The target, a cupin domain-containing protein from Comamonadaceae: METLPTFDEFRTQALARGADEVLERVWAPGTVLELHTHPFDADALVVQGEMWLGEDGRERRLLAGDTFQLPAGKPHTERYGAEGATYWVARRNV

The starting antibody Fv: VH: QVQLVESGGGVVQPGRSLRLSCAASGFRFRMYEMHWVRQAPGKGLEWVAVMLEDSSVKDYVDSVKGRFTISRDNSKNTLYLQMNRLRAEDTAVYYCARHDYTVTGRSGTHSSGGLDVWGQGTTVTVSS VL: DIQMTQSPSSLSASVGDRVTITCRASQGVKKLLGWYQQKPGKAPKRLIYAASRLASGVPSRFSGSGSGTEFTLTISSVQPEDFVTYYCLQGYSLKHTFGGGTKVEIK

The site covered the target's strand from Glu21 to Trp27, the loop from Glu34 to Phe40, and neighbouring strand residues including Glu78, Tyr87 and Arg91. Heavy-chain CDR-H2 lay against the loop, CDR-H1 near Phe40 and Arg91, and CDR-H3 along the strand, while the light chain covered Val26 to Pro29. Residues are numbered sequentially along each chain, not by an antibody scheme. Every structure and outcome here was computed, and none was measured.

The first variant, heavy-chain Leu52Tyr + Gly105Trp, came out behind the starting design in the prediction. Leu52 in CDR-H2 had packed against the target's Trp27, while Gly105 in CDR-H3 only grazed Asp8. The variant had no dependable docking arrangement. Either large ring may have caused crowding, but their effects could not be separated.

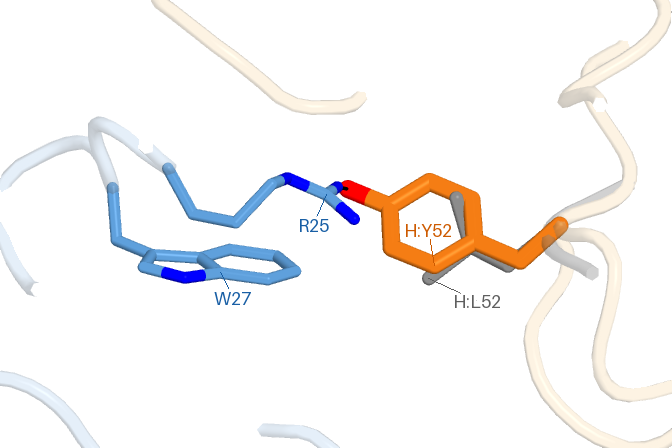
Heavy-chain Leu52Tyr near the target's Arg25 and Trp27, with the old side chain gray, the new one orange and target residues blue. Throughout, dashed lines are the polar contacts of just the one model drawn; a bond that most other predictions lack is treated as absent in the text.

With light-chain Tyr92Arg + Ser93Asn, the modelled interface deteriorated. Tyr92 in CDR-L3 had rested on the target's Val26, Ala28 and Pro29, and Ser93 had scarcely reached Ala28. No reliable complex emerged. A charged, flexible arginine seems a poor substitute for a ring on that nonpolar patch, although the asparagine may also have contributed.

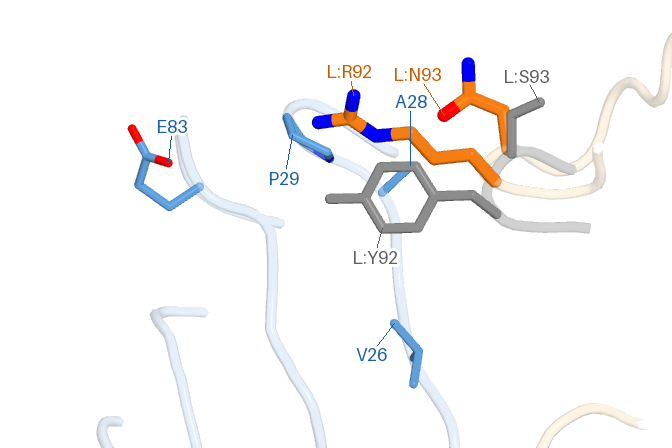
Light-chain Tyr92Arg + Ser93Asn with the target's Val26, Ala28, Pro29 and Glu83.

Heavy-chain Tyr101Ala was disfavored by the calculation. This CDR-H3 tyrosine had lain against the target's Leu23 and Arg25, and with alanine the antibody could no longer be placed with confidence. Since the replacement was made alone, it suggested that the position needed more than a methyl group to reach the strand.

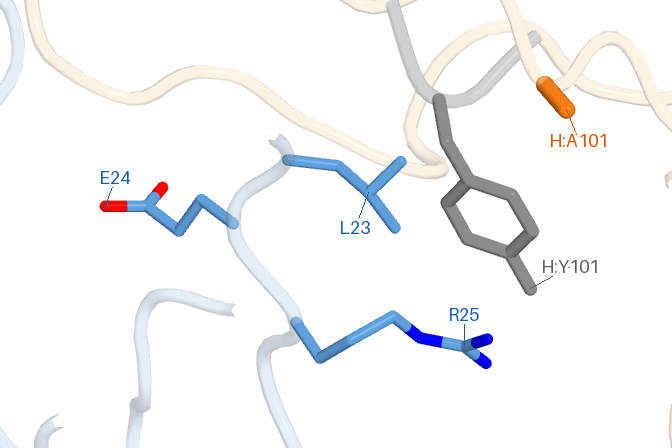
Heavy-chain Tyr101Ala beside the target's Leu23, Glu24 and Arg25.

Heavy-chain Tyr32Trp + Gly105Tyr was expected to reduce affinity. Tyr32 in CDR-H1 had no consistent contact with the target, and Gly105 was only at the fringe of Asp8. The variant's placement was uncertain, and those sparse starting contacts did not explain why.

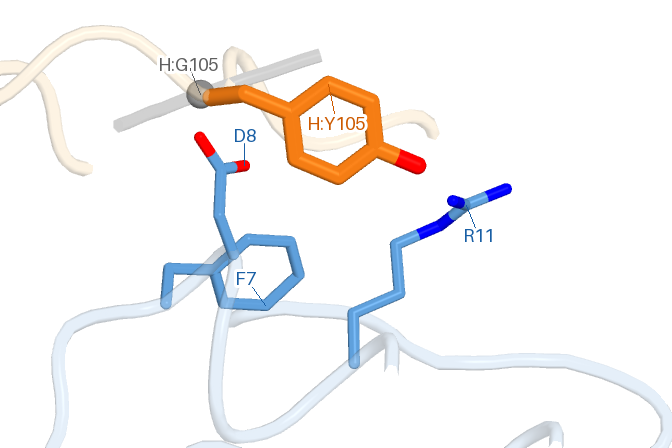
Heavy-chain Gly105Tyr near the target's Phe7, Asp8 and Arg11.

Pairing heavy-chain Gly105Val + light-chain Leu94Phe made the modelled interaction weaker. Leu94 in CDR-L3 had packed on the target's Trp27, whereas Gly105 offered almost no contact. No convincing binding mode remained. Phenylalanine may have fitted poorly against the tryptophan, or branched valine may have restricted a loop shape that glycine allowed.

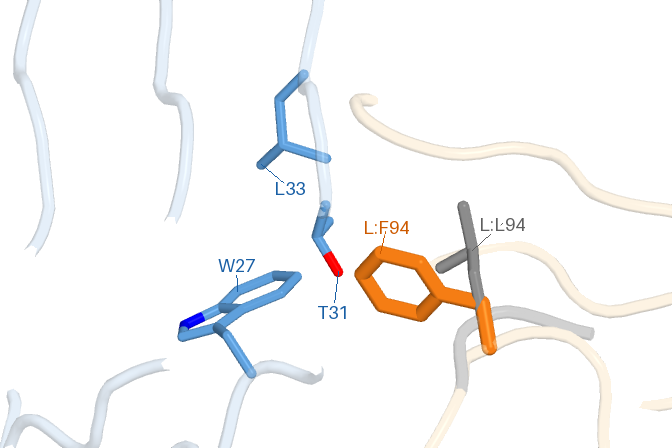
Light-chain Leu94Phe with the target's Trp27, Thr31 and Leu33.

Heavy-chain Glu53Ser + light-chain Tyr92Val fell behind the parent in the prediction. Glu53 in CDR-H2 had formed a salt bridge with the target's Arg91 and packed on Phe40, while Tyr92 covered Val26, Ala28 and Pro29. Serine removed the charge and valine the broad ring, and either loss could account for the unsettled docking that followed.

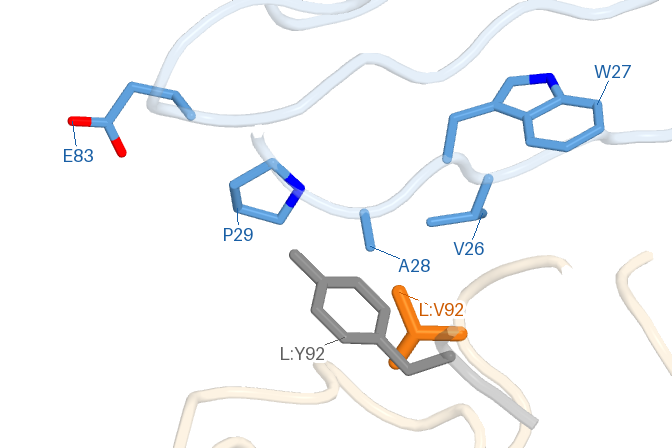
Light-chain Tyr92Val beside the target's Val26 to Pro29 and Glu83.

Heavy-chain Thr102Lys left the modelled interface about as good as before. Neither threonine nor lysine at this CDR-H3 position held a steady target contact, so the added charge apparently found no partner. Elsewhere, heavy-chain Leu52 lost its packing on the target's Trp27. The replacement was not kept.

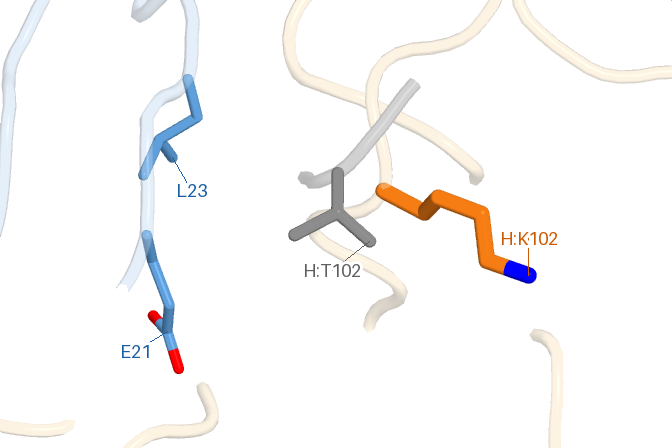
Heavy-chain Thr102Lys with the target's Glu21 and Leu23.

The calculation disfavored heavy-chain Met31Glu + light-chain Lys30Trp. Met31 in CDR-H1 had packed among the target's Glu21, Phe40 and Arg91, with its backbone hydrogen-bonded to Arg91. Lys30 in CDR-L1 had only brushed Val26, Gln48, Glu83 and Thr86. The variant gave no trustworthy complex. A carboxylate near Glu21 and Phe40 was one plausible problem, and the bulky tryptophan another.

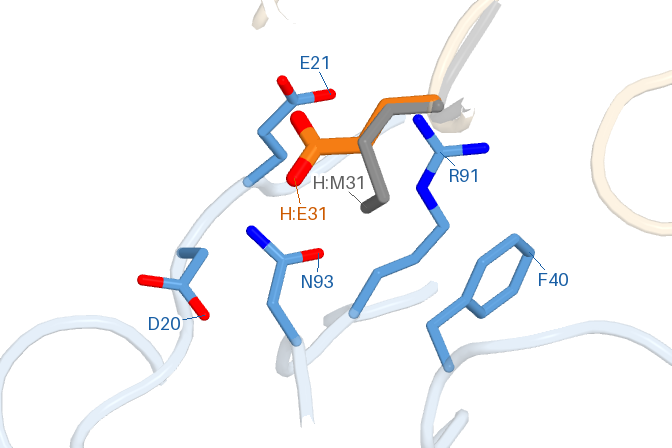
Heavy-chain Met31Glu, laid onto the earlier design's pose, among the target's Asp20, Glu21, Phe40, Arg91 and Asn93.

For heavy-chain Tyr32Phe + Tyr101Gly, the modelled interaction got weaker. Tyr32 had no stable target contact to lose, but glycine removed the side chain that had lain on the target's Leu23 and Arg25. The docking became uncertain, as it had with alanine at 101, which made that position the likelier cause.

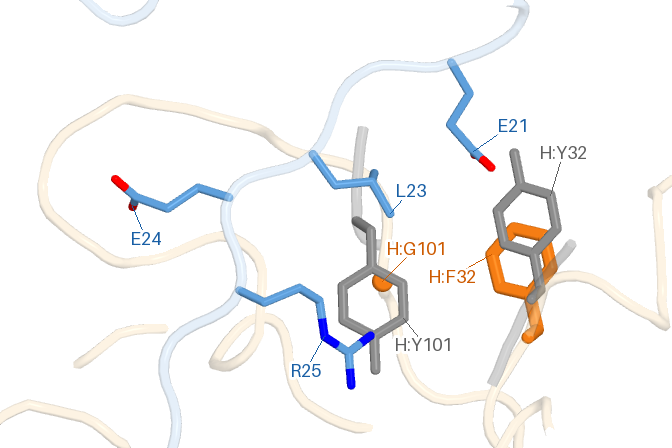
Heavy-chain Tyr32Phe + Tyr101Gly with the target's Glu21, Leu23, Glu24 and Arg25.

Heavy-chain Thr102Val + Gly105Phe was predicted to reduce affinity. Thr102 had made no lasting contact and Gly105 hardly any, yet making both hydrophobic left the antibody without a well-defined position on the target. An effect on the shape of CDR-H3 was possible, but the contacts offered no explanation.

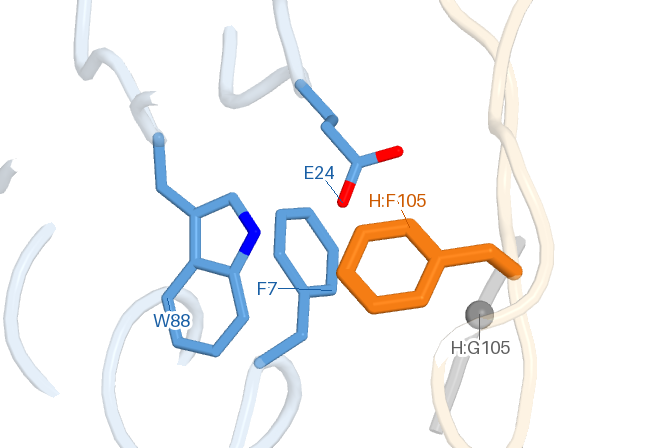
Heavy-chain Gly105Phe near the target's Phe7, Glu24 and Trp88.

With heavy-chain Asp54Arg, the modelled interface improved greatly. The CDR-H2 aspartate had packed against the target's His36, Thr37 and His38 without hydrogen bonds or salt bridges. Arginine retained packing on both histidines, hydrogen-bonded to His36 and Tyr87, and formed a salt bridge with Glu78. Its length and positive charge apparently suited this polar pocket well enough to outweigh the like charge of the target's nearby Arg25. Heavy-chain Ser55 also gained hydrogen bonds to Thr37, while Ser56 lost its packing on His36. This variant became the parent.

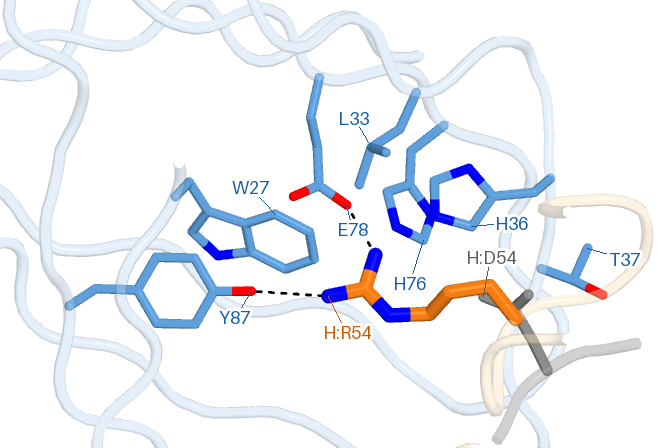
Heavy-chain Asp54Arg among the target's Trp27, Leu33, His36, Thr37, His76, Glu78 and Tyr87.

Next door, heavy-chain Ser55Asn came out ahead in the prediction and was carried forward. Serine had hydrogen-bonded to the backbone and side chain of the target's Thr37, including a backbone-to-backbone bond, and asparagine showed the same pattern. The amide may have offered better geometry, but the contacts alone did not account for the gain.

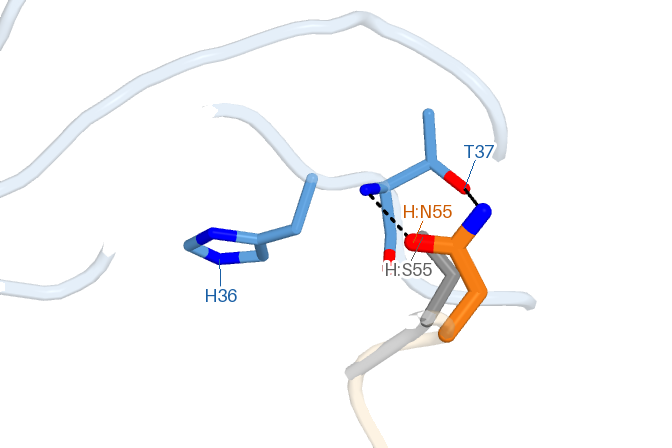
Heavy-chain Ser55Asn beside the target's His36 and Thr37.

Light-chain Lys30His made the modelled interaction much weaker. Lysine had only skimmed the target's Val26, Gln48, Glu83 and Thr86, yet histidine left no credible docked arrangement. Such light contacts did not explain so large an effect. Both histidine and the earlier tryptophan removed a flexible positive side chain near Glu83, so longer-range attraction may have mattered.

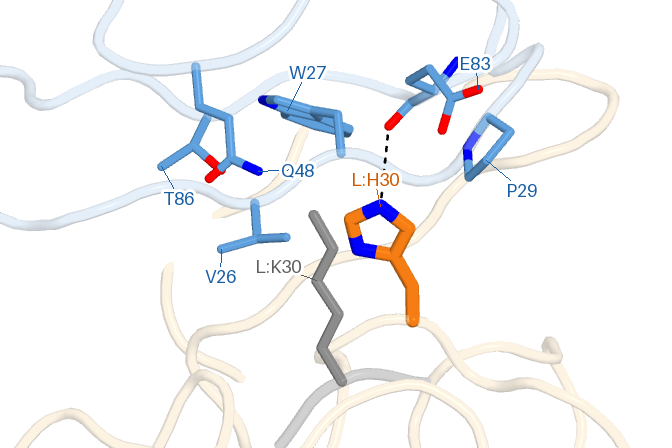
Light-chain Lys30His with the target's Val26, Trp27, Pro29, Gln48, Glu83 and Thr86.

Heavy-chain Val57Ile + Tyr101His was favored by the calculation and became the parent. In CDR-H2, isoleucine kept valine's packing on the target's Leu33 and His36 and extended it to Glu34. Tyr101 had packed on Leu23 and Arg25 and, in the outgoing parent, hydrogen-bonded to Arg25. Histidine stayed on Leu23 but bonded to Glu21 and Arg91 instead, and heavy-chain Ser111 gained a hydrogen bond to the Glu24 backbone. Unlike alanine or glycine, histidine preserved a polar ring at 101, which probably suited this mixed surface. Neither replacement could be credited alone.

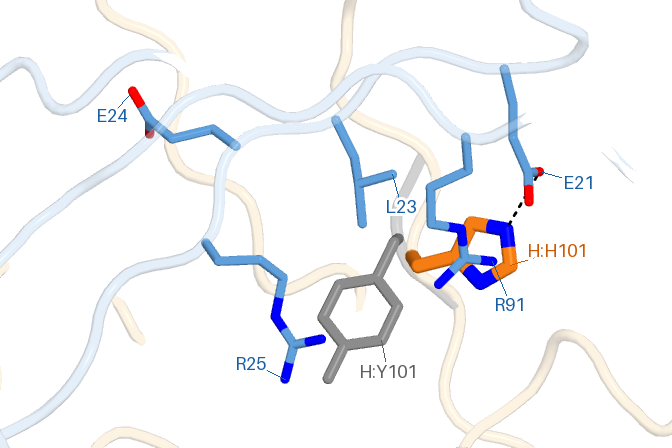
Heavy-chain Tyr101His with the target's Glu21, Leu23, Glu24, Arg25 and Arg91.

The modelled interface deteriorated with heavy-chain Met31Phe. In this parent, methionine packed on the target's Phe40, Arg91 and Asn93, and its backbone hydrogen-bonded to Arg91. Phenylalanine kept Phe40 and Asn93 and reached Pro39, but lost both the packing and the bond to Arg91. Taken with the earlier glutamate variant, this suggested a preference for a side chain that was both flexible and nonpolar.

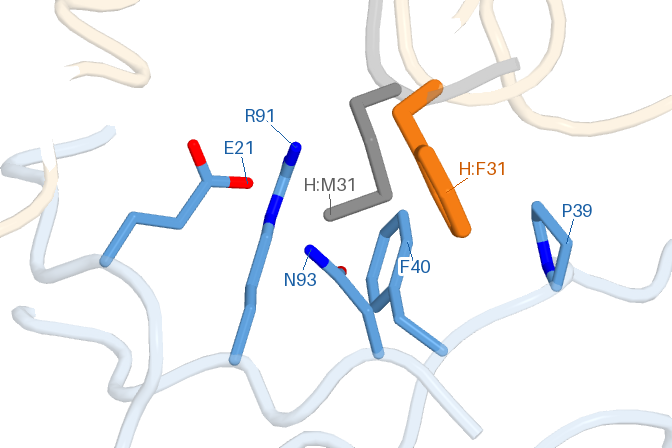
Heavy-chain Met31Phe among the target's Glu21, Pro39, Phe40, Arg91 and Asn93.

Heavy-chain Ser56Val + Gly105Gln was expected to enhance affinity, and both replacements were kept. Valine traded serine's hydrogen bond to the target's Leu35 backbone for packing on Glu34 and His36. Position 105 stayed peripheral, now brushing Arg11, Glu21 and Val22 instead of Asp8. Elsewhere in the heavy chain, His101 gained packing on Arg91 and His110 on Phe7 and Glu24, while Ser111 lost its packing and hydrogen bond with Glu24. Flexible, polar glutamine may have suited this charged edge better than the earlier aromatics and valine, though no replacement at 105 was tested alone.

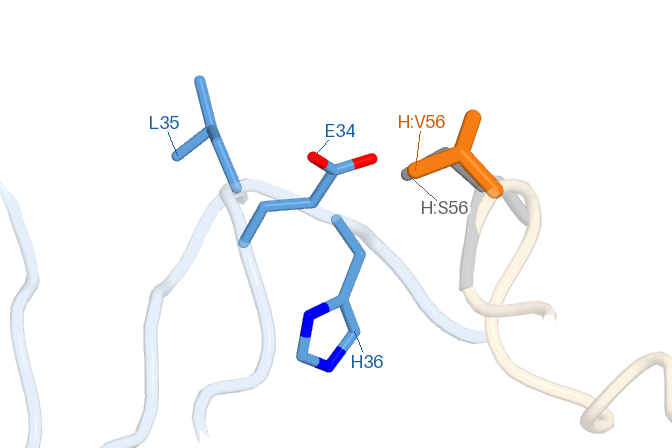
Heavy-chain Ser56Val beside the target's Glu34, Leu35 and His36.

That variant was the best overall, with a confidently modelled interface, and it came out far ahead of the start in the prediction. It carried heavy-chain Asp54Arg + Ser55Asn + Ser56Val + Val57Ile + Tyr101His + Gly105Gln and an unchanged light chain.

The final sequence: VH: QVQLVESGGGVVQPGRSLRLSCAASGFRFRMYEMHWVRQAPGKGLEWVAVMLERNVIKDYVDSVKGRFTISRDNSKNTLYLQMNRLRAEDTAVYYCARHDHTVTQRSGTHSSGGLDVWGQGTTVTVSS VL: DIQMTQSPSSLSASVGDRVTITCRASQGVKKLLGWYQQKPGKAPKRLIYAASRLASGVPSRFSGSGSGTEFTLTISSVQPEDFVTYYCLQGYSLKHTFGGGTKVEIK

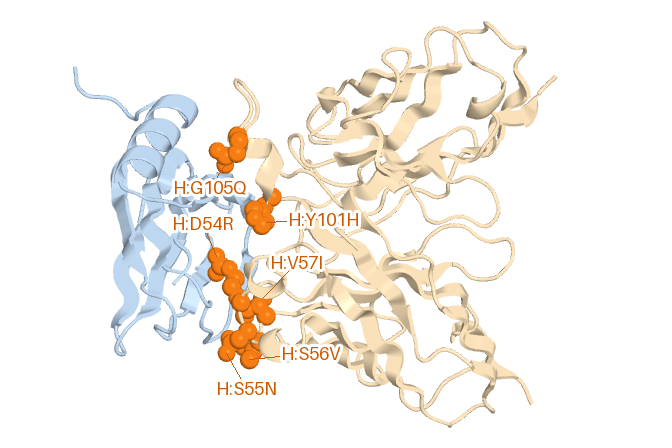
The whole final complex, with the target pale blue, the antibody pale orange and side chains that differ from the start as orange spheres.

For this target, the predictions most clearly favored arginine at heavy-chain 54, long enough to pair with the target's Glu78 and hydrogen-bond to His36 and Tyr87. They also favored asparagine at 55, bonding to Thr37, and, within paired changes, branched nonpolar side chains at 56 and 57 against Leu33, Glu34 and His36. Heavy-chain 101 appeared to need a ring on Leu23, with histidine also able to bridge Glu21 and Arg91, and heavy-chain 31 did best as methionine beside Phe40 and Arg91.

The favored designs retained heavy-chain Glu33 and Glu53 opposite the target's Arg25 and Arg91, heavy-chain Leu52 on Trp27, and light-chain Tyr92 over Val26, Ala28 and Pro29, although none of these was varied alone. The calculations argued against stripping heavy-chain 101 down to alanine or glycine, putting phenylalanine at heavy-chain 31, or exchanging light-chain Lys30 for a ring, however peripheral it looked. With less certainty, because each came with another replacement, they also disfavored aromatics or valine at heavy-chain 105.